# Computed substitutions in a 75-residue minibinder against an ester cyclase

The binder covers a broad face of its target, built mostly from strands, with a helix along one edge and loops between. The face is mixed: greasy side chains and small alanines lie among arginines, a lysine and a few acidic residues. The target is an ester cyclase from unclassified Betaproteobacteria, and the sequence shown may be one domain of it.

Target sequence: MSAEENKALVQRLYDEGLNRRDAAAAAAFYTPDAKNHGRTVGRAGMQKVFEGLFSAFPDFHYRIEEATAAGDRVVCKVTMTGTHLGRPTLPEVFSGMLAGVAPTGKAVRVLHFHSFRVSGGQISEHAAVRDDLGMMFQLGLVPRP

Starting binder sequence: MRVELTVRPVGLVPIRTDDDERYFRVFVVDVRAFEGDGVRPFERFFNVTPFEPDEPDDDPRAEVAEEIAEVFRRA

Predicted complex (target, then binder):
């Protein structure tokens, strides 16, 4: 697929899956053996990741600020927003920062870069860098000096 | 587009959980991108990973950050 087709696929992942908080629809964009952060989790594993996000943040949303493609990869600069209203069904989401933490009721606005590899019209690899510390501060998880 | 990217450790951060405190390693990722004669706004990320005393002080996100930078360079 072309770089533009790959960007369109990722845009559809956001519009049709993630921003509708439809974990199964989002997972369907991934290959059966998809890797997340270098580990094979498969389509089923990606669905569990998404369920974890939405259970913690029922109003979860990604705004794409910019999408850039080269070869078989797409990178999205996104603003993640959500309100911390639940415990994640998968404690490992967000590097485990929410594991064992009562819902704070606080809203977050966090910058992420997401990287996707596309193979055969599906996403075969995903990873991200995030402003995790900013998220921790916004949620009040870190004692202030 | 020309991209300069660095990743380095900056320390530990505690969080309070239901039962105890847990610690996370904090890594700063600095991204600076150049487009034509201009420089895009500086972007800075603070990734965290769970702290385990017997594990290496490596940021697994460093490879992801370099992958991201390479996409920008090739675009």
């Amino acid at each position: 697929m072309s770089a533009e087709e790959n960007k369109a696929l990722v845009q559809r992942l956001y519009d049709e899956g993630l921003n509708r908080r439809d974990a199964a629809a989002a997972a369907a964009f991934y290959t059966p053996d998809a890797k997340n952060h270098g580990r094979t989790v498969g389509r089923a594993g990606m669905q569990k990741v998404f369920e974890g996000l939405f259970s913690a943040f029922p109003d979860f949303h990604y705004r794409i600020e910019e999408a850039t493609a080269a070869g078989d990869r797409v990178v999205c600069k996104v603003t993640m927003t959500g309100t911390h209203l639940g415990r994640p069904t998968l404690p490992e989401v967000f590097s485990g920062m929410l594991a064992g933490v009562a819902p704070t009721g606080k809203a977050v606005r966090v910058l992420h870069f997401h990287s996707f590899r596309v193979s055969g019209g599906q996403i075969s690899e995903h990873a991200a860098v995030r402003d995790d510390l900013g998220m921790m501060f916004q949620l009040g998880l870190v004692p202030r000096p | 587009m020309r991209v300069e990217l660095t990743v380095r450790p900056v320390g530990l951060v505690p969080i309070r959980t239901d039962d105890d405190e847990r610690y996370f390693r904090v890594f700063v990722v600095d991204v600076r991108a150049f487009e034509g004669d201009g420089v895009r706004p500086f972007e800075r990320f603070f990734n965290v990973t769970p702290f385990e005393p017997d594990e290496p002080d490596d940021d697994p996100r460093a490879e992801v950050a370099e992958e991201i930078a390479e996409v920008f360079r090739r675009a």

In the starting model, the binder's first strands run past target Met97, Leu133 and Met136. Its third strand lies along target Leu111, Phe113 and Val129 to Leu133, and its helix rests on target Thr68 to Val75 and Ala127 to Val129. Every structure here is a model, and every effect on binding is a structure prediction model's estimate, not a measurement. Each step is compared with the best design so far, the template.

## 1. Ala75Tyr

Ala75 is the binder's last residue, in a loop after the helix, and only grazes target Thr68, Ala69 and Ala70. With the substitution, the design scores level with the template, which stays. The binder shifts in the model: Tyr75 packs against target Phe137, and its backbone hydrogen-bonds to target Arg144. Contacts made by binder Arg61 are lost, which may offset the aromatic gain.

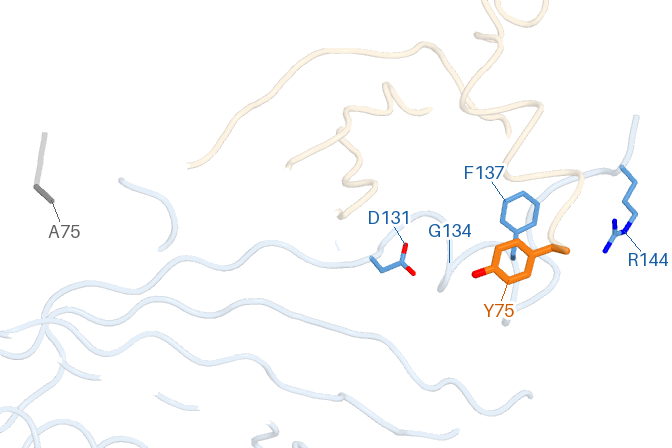
Ala75Tyr with target Asp131, Gly134, Phe137 and Arg144; old side chain gray, new one orange, target residues blue. Throughout, dashed lines are the polar contacts of just the one model drawn; the text counts only contacts that most of the models share.

## 2. Arg74Leu

Arg74, near the end of the binder's helix, makes only slight contact with target Ala70. Replacing it with leucine leaves the prediction about even, and the template is kept. Leu74 now packs on target Arg73, while binder Arg22, Arg61 and Val64 each lose a contact. The exchange of small contacts probably nets out to little.

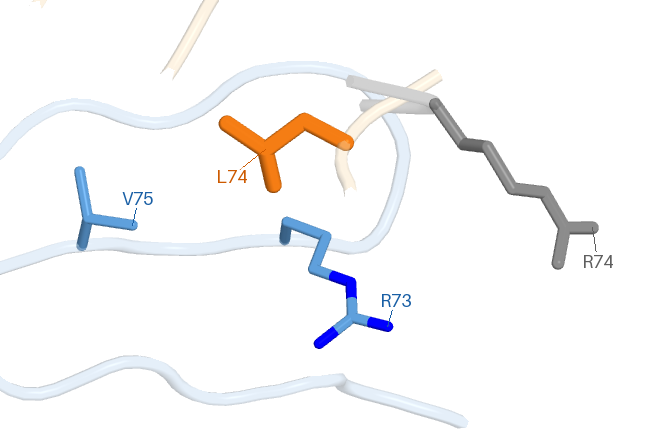
Arg74Leu, with target Arg73 and Val75.

## 3. Val64Trp

Val64 sits on the target-facing side of the binder's helix, against target Ala127, Ala128 and Val129. The tryptophan variant neither gains nor loses noticeably in the prediction, so the template stands. Trp64 has no steady contact with the target. The larger ring may simply not fit against these residues, yet the contacts do not show why its loss costs so little.

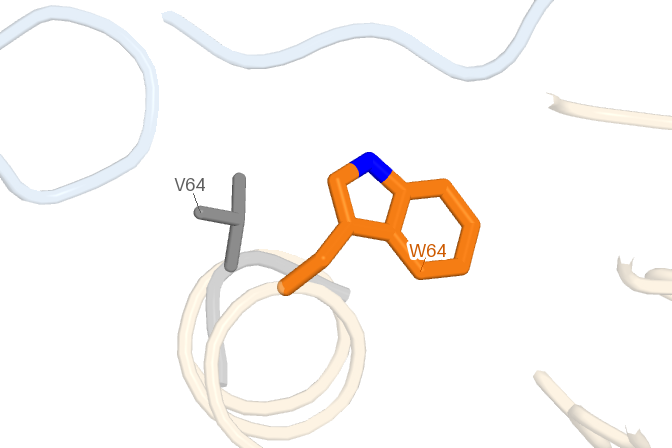
Val64Trp, with no target residue close enough to be drawn.

## 4. Ile15Leu and Phe24Val

Two substitutions arrive together on neighboring strands. Ile15 packs on target Met136 and Leu141; Phe24 covers target Gly96, Met97 and Met136. The pair comes out far behind the template, which is retained. Leu15 still touches Met97 and Met136, but Val24 reaches only Met136. The smaller side chain at 24 may leave greasy surface uncovered, though the two effects cannot be separated here.

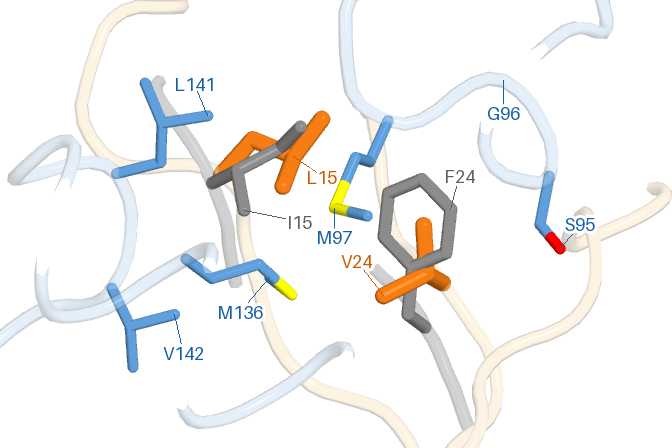
Ile15Leu and Phe24Val, with target Ser95, Gly96, Met97, Met136, Leu141 and Val142.

## 5. Asn47Lys

Asn47, on the binder's third strand, packs on target Val129, and its side chain hydrogen-bonds to the backbone of target Arg130. With lysine, the design scores below the template and is not carried forward. Lys47 only skims Val129, Arg130 and Asp132, and the hydrogen bond is gone. Placing a positive charge near Arg130 is also likely to be unfavorable.

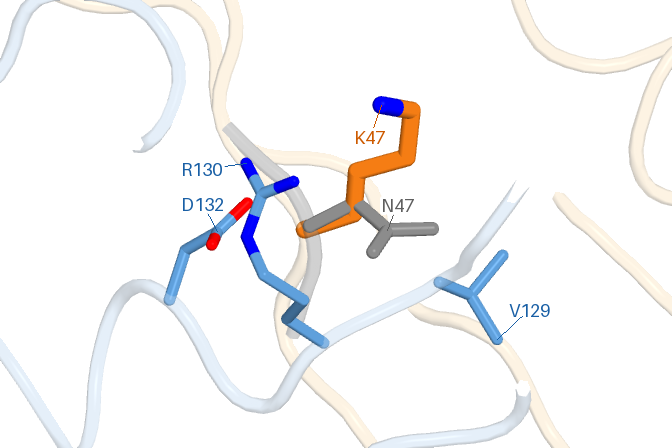
Asn47Lys, with target Val129, Arg130 and Asp132.

## 6. Glu67Arg

Glu67, on the binder's helix, forms a salt bridge with target Arg73 and a hydrogen bond with target Ser115, but lies near the like-charged Glu125. Reversing its charge gives a design that ranks about equal to the template, which remains. The binder shifts, and Arg67 has no steady target contact. Met1 of the binder now packs on target Thr68, Ala69 and Ala70, which may make up for the lost salt bridge.

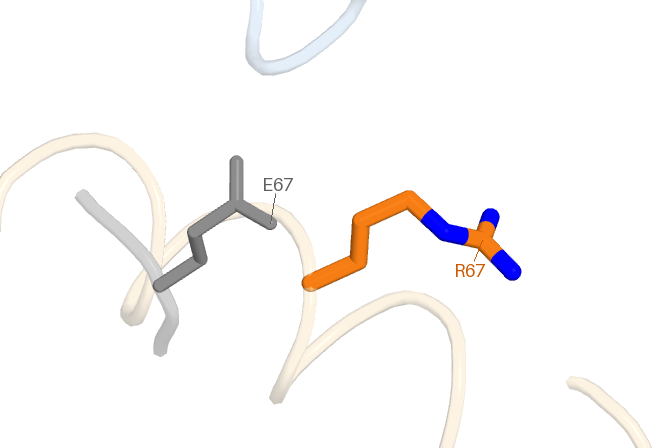
Glu67Arg, with no target residue close enough to be drawn.

## 7. Val31Ile

Val31 lies at the end of the binder's second strand and has no steady contact with the target. The substitution comes out ahead in the prediction, so Ile31 joins the template. The side chain now packs on target Phe113. One extra carbon seems enough to reach this aromatic residue while keeping the position greasy.

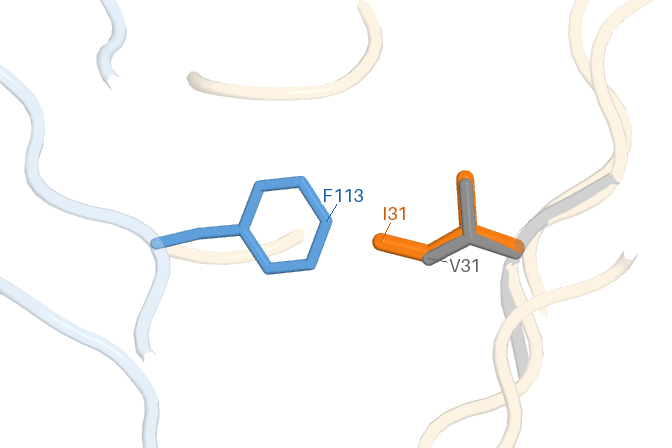
Val31Ile, with target Phe113.

## 8. Pro14Tyr and Val71Asn

Here a first-strand substitution is paired with one on the helix. Pro14 packs on target Pro143, and Val71 on target Thr68, Ala69, Arg73 and Val75. The double variant scores far below the template and is set aside. Tyr14 only brushes Leu141 and Val142. Asn71 hydrogen-bonds to Arg73 and Ser115 but gives up its greasy contacts, a poor trade perhaps, although the shifted pose and the paired change prevent a clear assignment.

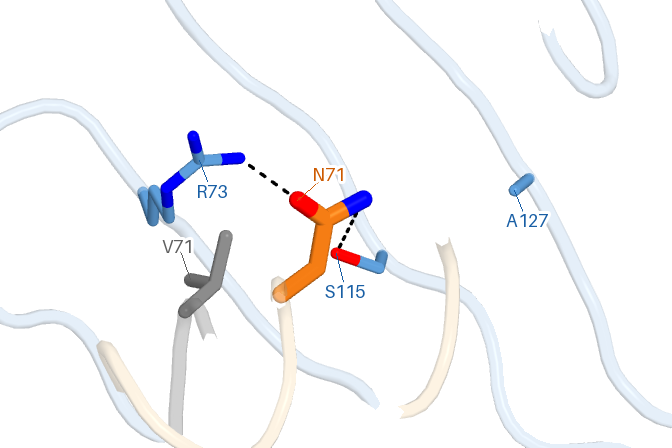
Val71Asn, with target Arg73, Ser115 and Ala127.

## 9. Pro41Leu and Pro50Glu

Both substitutions replace a proline on the binder's third strand. Pro41 has no steady target contact, and Pro50 barely reaches target Ser95. Together they come out ahead of the template, and both are carried forward. Leu41 packs on target Lys77 and Phe113, and nearby Glu43 gains packing on Lys77, Leu111 and Phe113. Glu50 touches nothing steadily. The new greasy contact at 41 is a plausible source of the gain, but the pair does not prove it.

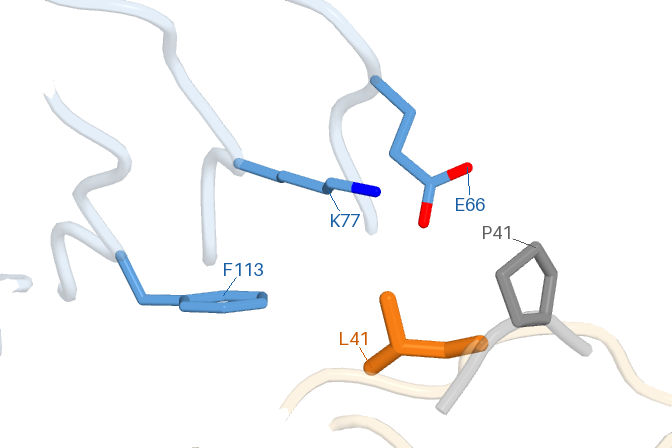
Pro41Leu, with target Glu66, Lys77 and Phe113.

## 10. Pro60Asp

Pro60 opens the binder's helix and has no steady contact with the target. Its replacement by aspartate leaves the design far behind in the prediction, so the template is unchanged. Asp60 makes no target contact either. Elsewhere, binder Arg40 loses its salt bridge with target Glu66, and Leu41 and Glu43 lose their packing on Phe113. Why a change at 60 should disturb those residues is not explained by the contacts.

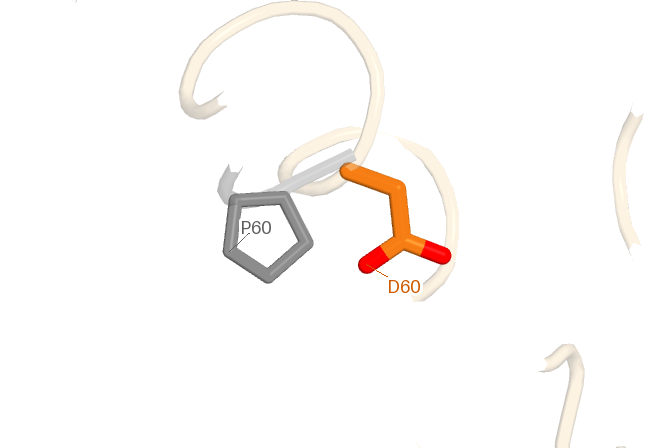
Pro60Asp, with no target residue close enough to be drawn.

## 11. Val48Ala

Val48, on the third strand, packs on target Asp132 and Met136, while its backbone hydrogen-bonds to target Ser95 and Asp132. The alanine variant scores far below the template, which is kept. Both backbone hydrogen bonds survive, as does the contact with Asp132; the packing on Met136 does not. The shorter side chain probably leaves that methionine poorly covered.

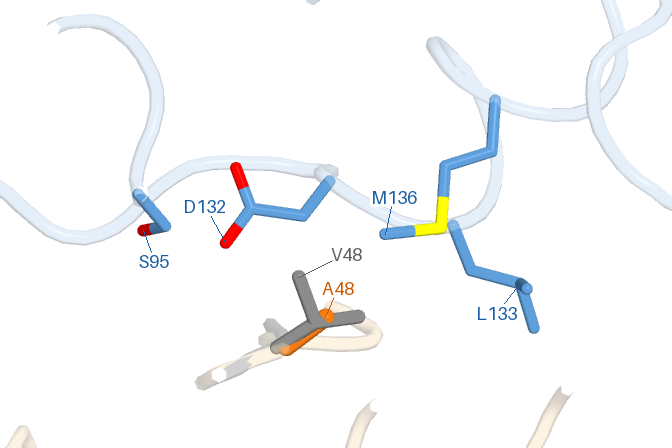
Val48Ala, with target Ser95, Asp132, Leu133 and Met136.

## 12. Phe45Glu and Ile68Met

Phe45, on the third strand, spreads over target Leu111, Phe113, Val129, Arg130 and Asp131. Ile68, on the helix, packs on target Val75 and Phe113. Changed together, they put the design far behind the template, which does not move. Met68 gains contacts with His114, Ser115, Ala128 and Val129, but Glu45 has no steady contact at all. Losing a large aromatic side chain for a charged one is the likelier cause, though this pair alone cannot settle it.

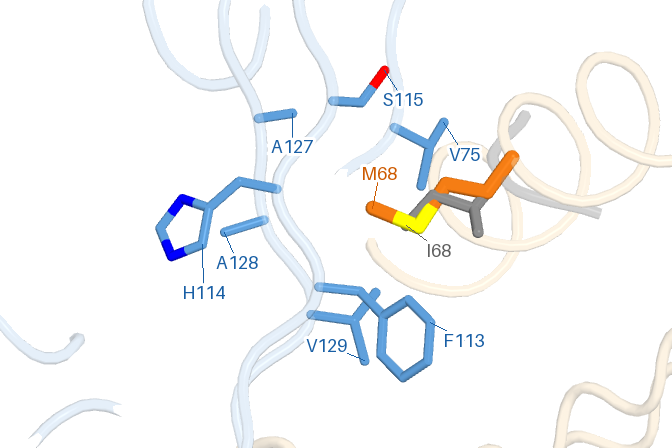
Ile68Met, with target Val75, Phe113, His114, Ser115, Ala127, Ala128 and Val129.

## 13. Phe46His

Phe46 packs on target Leu133, and its backbone hydrogen-bonds to target Asp131, Asp132 and Leu133. Histidine at this position drops the design far below the template, which is retained. His46 keeps the packing and the bonds to Asp132 and Leu133 but loses the one to Asp131, and the binder shifts. A smaller, more polar ring may suit Leu133 less well.

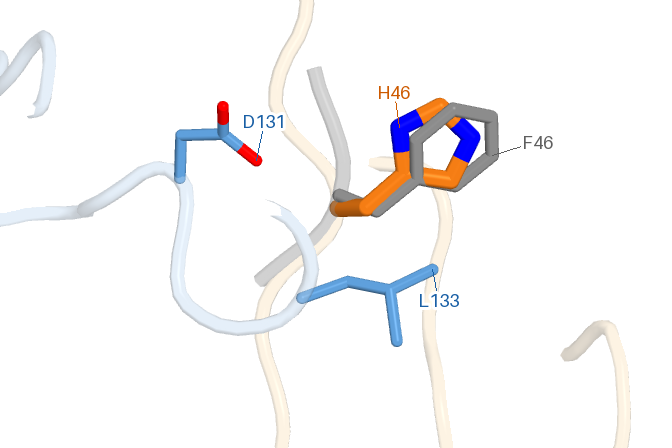
Phe46His, with target Asp131 and Leu133.

## 14. Phe45Asp

This substitution changes position 45 alone, again removing the phenylalanine that covers target Leu111, Phe113, Val129, Arg130 and Asp131. The prediction places it far behind, and the template stays. Asp45 has no steady target contact. A short acidic side chain cannot replace the broad greasy cover, and it may also sit poorly near target Asp131.

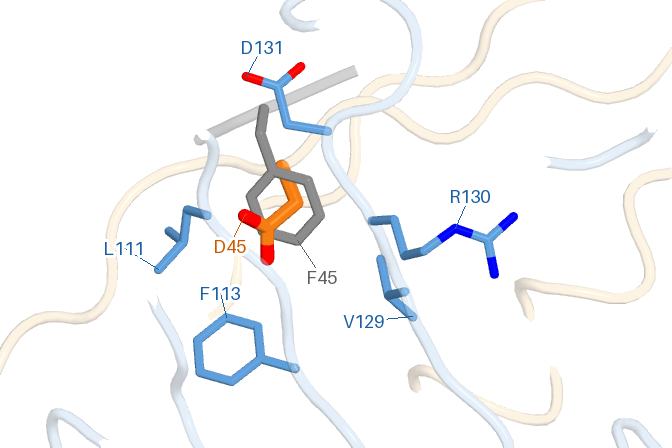
Phe45Asp, with target Leu111, Phe113, Val129, Arg130 and Asp131.

## 15. Asn47Val and Pro60Asp

Asn47 hydrogen-bonds through its side chain to the backbone of target Arg130; Pro60 has no steady target contact. With both replaced, the design scores far below the template and is dropped. Val47 only grazes Val129, Arg130 and Asp132 and cannot make the side-chain hydrogen bond. Since Pro60Asp alone fell just as clearly in step 10, the share due to Val47 stays unknown.

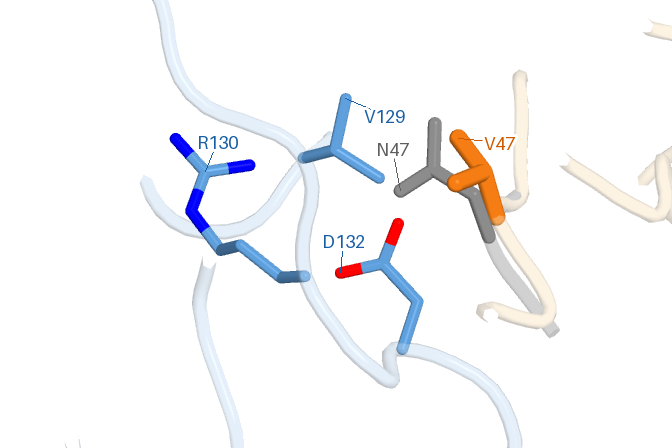
Asn47Val, with target Val129, Arg130 and Asp132.

## 16. Glu55Arg and Val64Ala

Glu55, in a binder loop, has no steady target contact, while Val64 packs on target Ala127, Ala128 and Val129. The two substitutions together leave the score essentially where it was, and the template holds. Arg55 still touches nothing steadily, and Ala64 just grazes the same three residues. The trimmed contact at 64 appears to matter little.

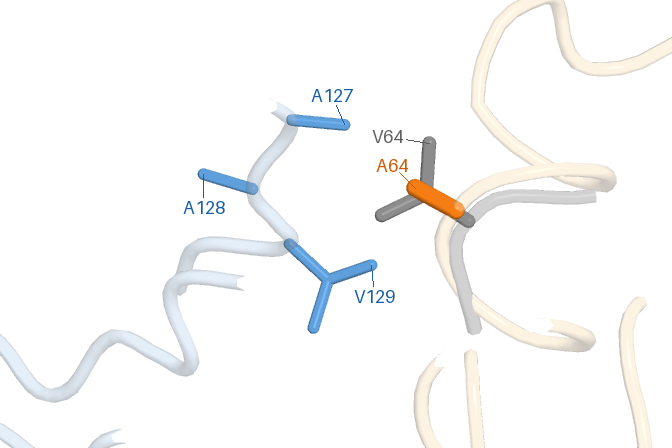
Val64Ala, with target Ala127, Ala128 and Val129.

## 17. Pro14Arg and Phe46His

Pro14 lies lightly against target Leu141 and Val142; Phe46 packs on target Leu133 and hydrogen-bonds through its backbone to Asp131, Asp132 and Leu133. The pair comes out behind the template, though not as far as Phe46His alone, and is not adopted. Arg14 makes the same light contacts as proline, and His46 again loses the bond to Asp131. The histidine probably remains the main burden; the contacts do not explain the smaller drop.

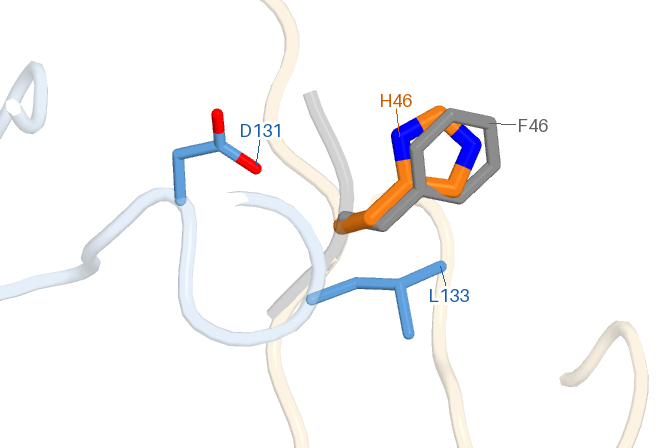
Phe46His, with target Asp131 and Leu133.

## 18. Val26Gly

Val26, on the binder's second strand, only just touches target Leu133. The glycine variant scores far below the template, which stays in place. Gly26 has no target contact, and binder Phe46 loses its backbone hydrogen bond to target Asp131. So slight a lost contact hardly accounts for the drop; glycine's flexibility may also unsettle the strand.

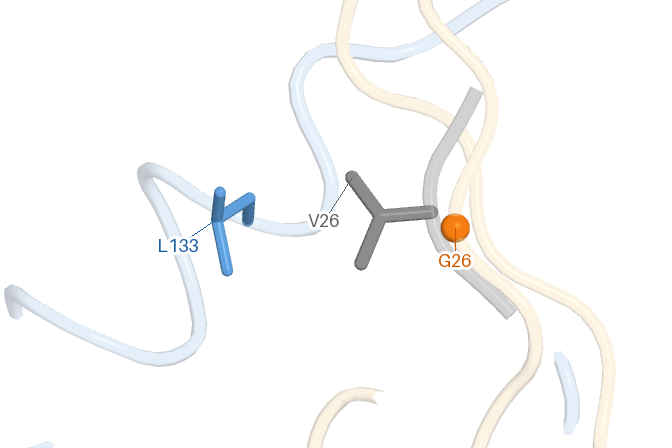
Val26Gly, with target Leu133.

## The resulting design

The best design overall is the template set in step 9: the starting binder with Val31Ile, Pro41Leu and Pro50Glu. It comes out far ahead of the start in the prediction, and its modelled interface is confident.

Final binder sequence: MRVELTVRPVGLVPIRTDDDERYFRVFVVDIRAFEGDGVRLFERFFNVTEFEPDEPDDDPRAEVAEEIAEVFRRA

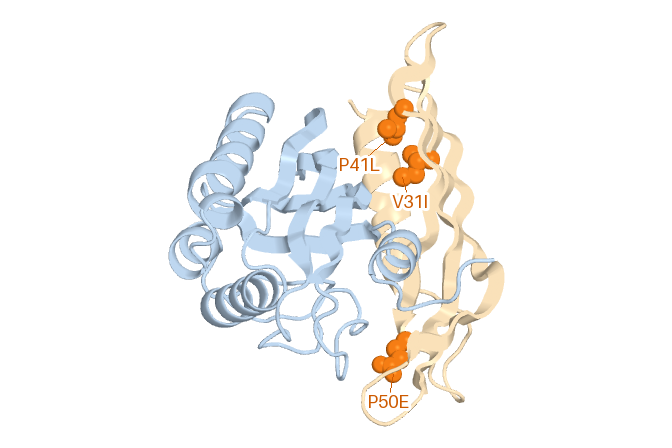
The whole final complex, target pale blue and binder pale orange, with the side chains that differ from the start as orange spheres.

## What this target wants from a binder

The predictions favor a greasy third strand. Position 45 calls for a large aromatic side chain over target Leu111, Phe113 and Val129; acids there go with large losses, once in isolation. Position 46 favors phenylalanine over histidine against Leu133, and position 48 favors valine over alanine near Met136. Around target Phe113, isoleucine at 31 helps, and leucine at 41 probably does, although it was tested only alongside Pro50Glu.

Position 47 favors asparagine, which can hydrogen-bond to the backbone of Arg130, over lysine; valine there remains unresolved. Greasy side chains at 15, 24 and 71 look sensible, but their replacements were tested only in pairs. Valine at 26 and proline at 60 are worth keeping, even though their direct contacts are slight or absent.

Positions 64, 67, 74 and 75 tolerate the changes tried, so contact alone does not mark a critical residue: even the salt bridge from Glu67 can go at little predicted cost. The salt bridges from binder Asp18, Arg40 and Glu43 were never tested directly. What the predictions advise against is acidic side chains on the greasy patch, added positive charge beside Arg130, and trimming the strand residues that cover Leu133 and Met136.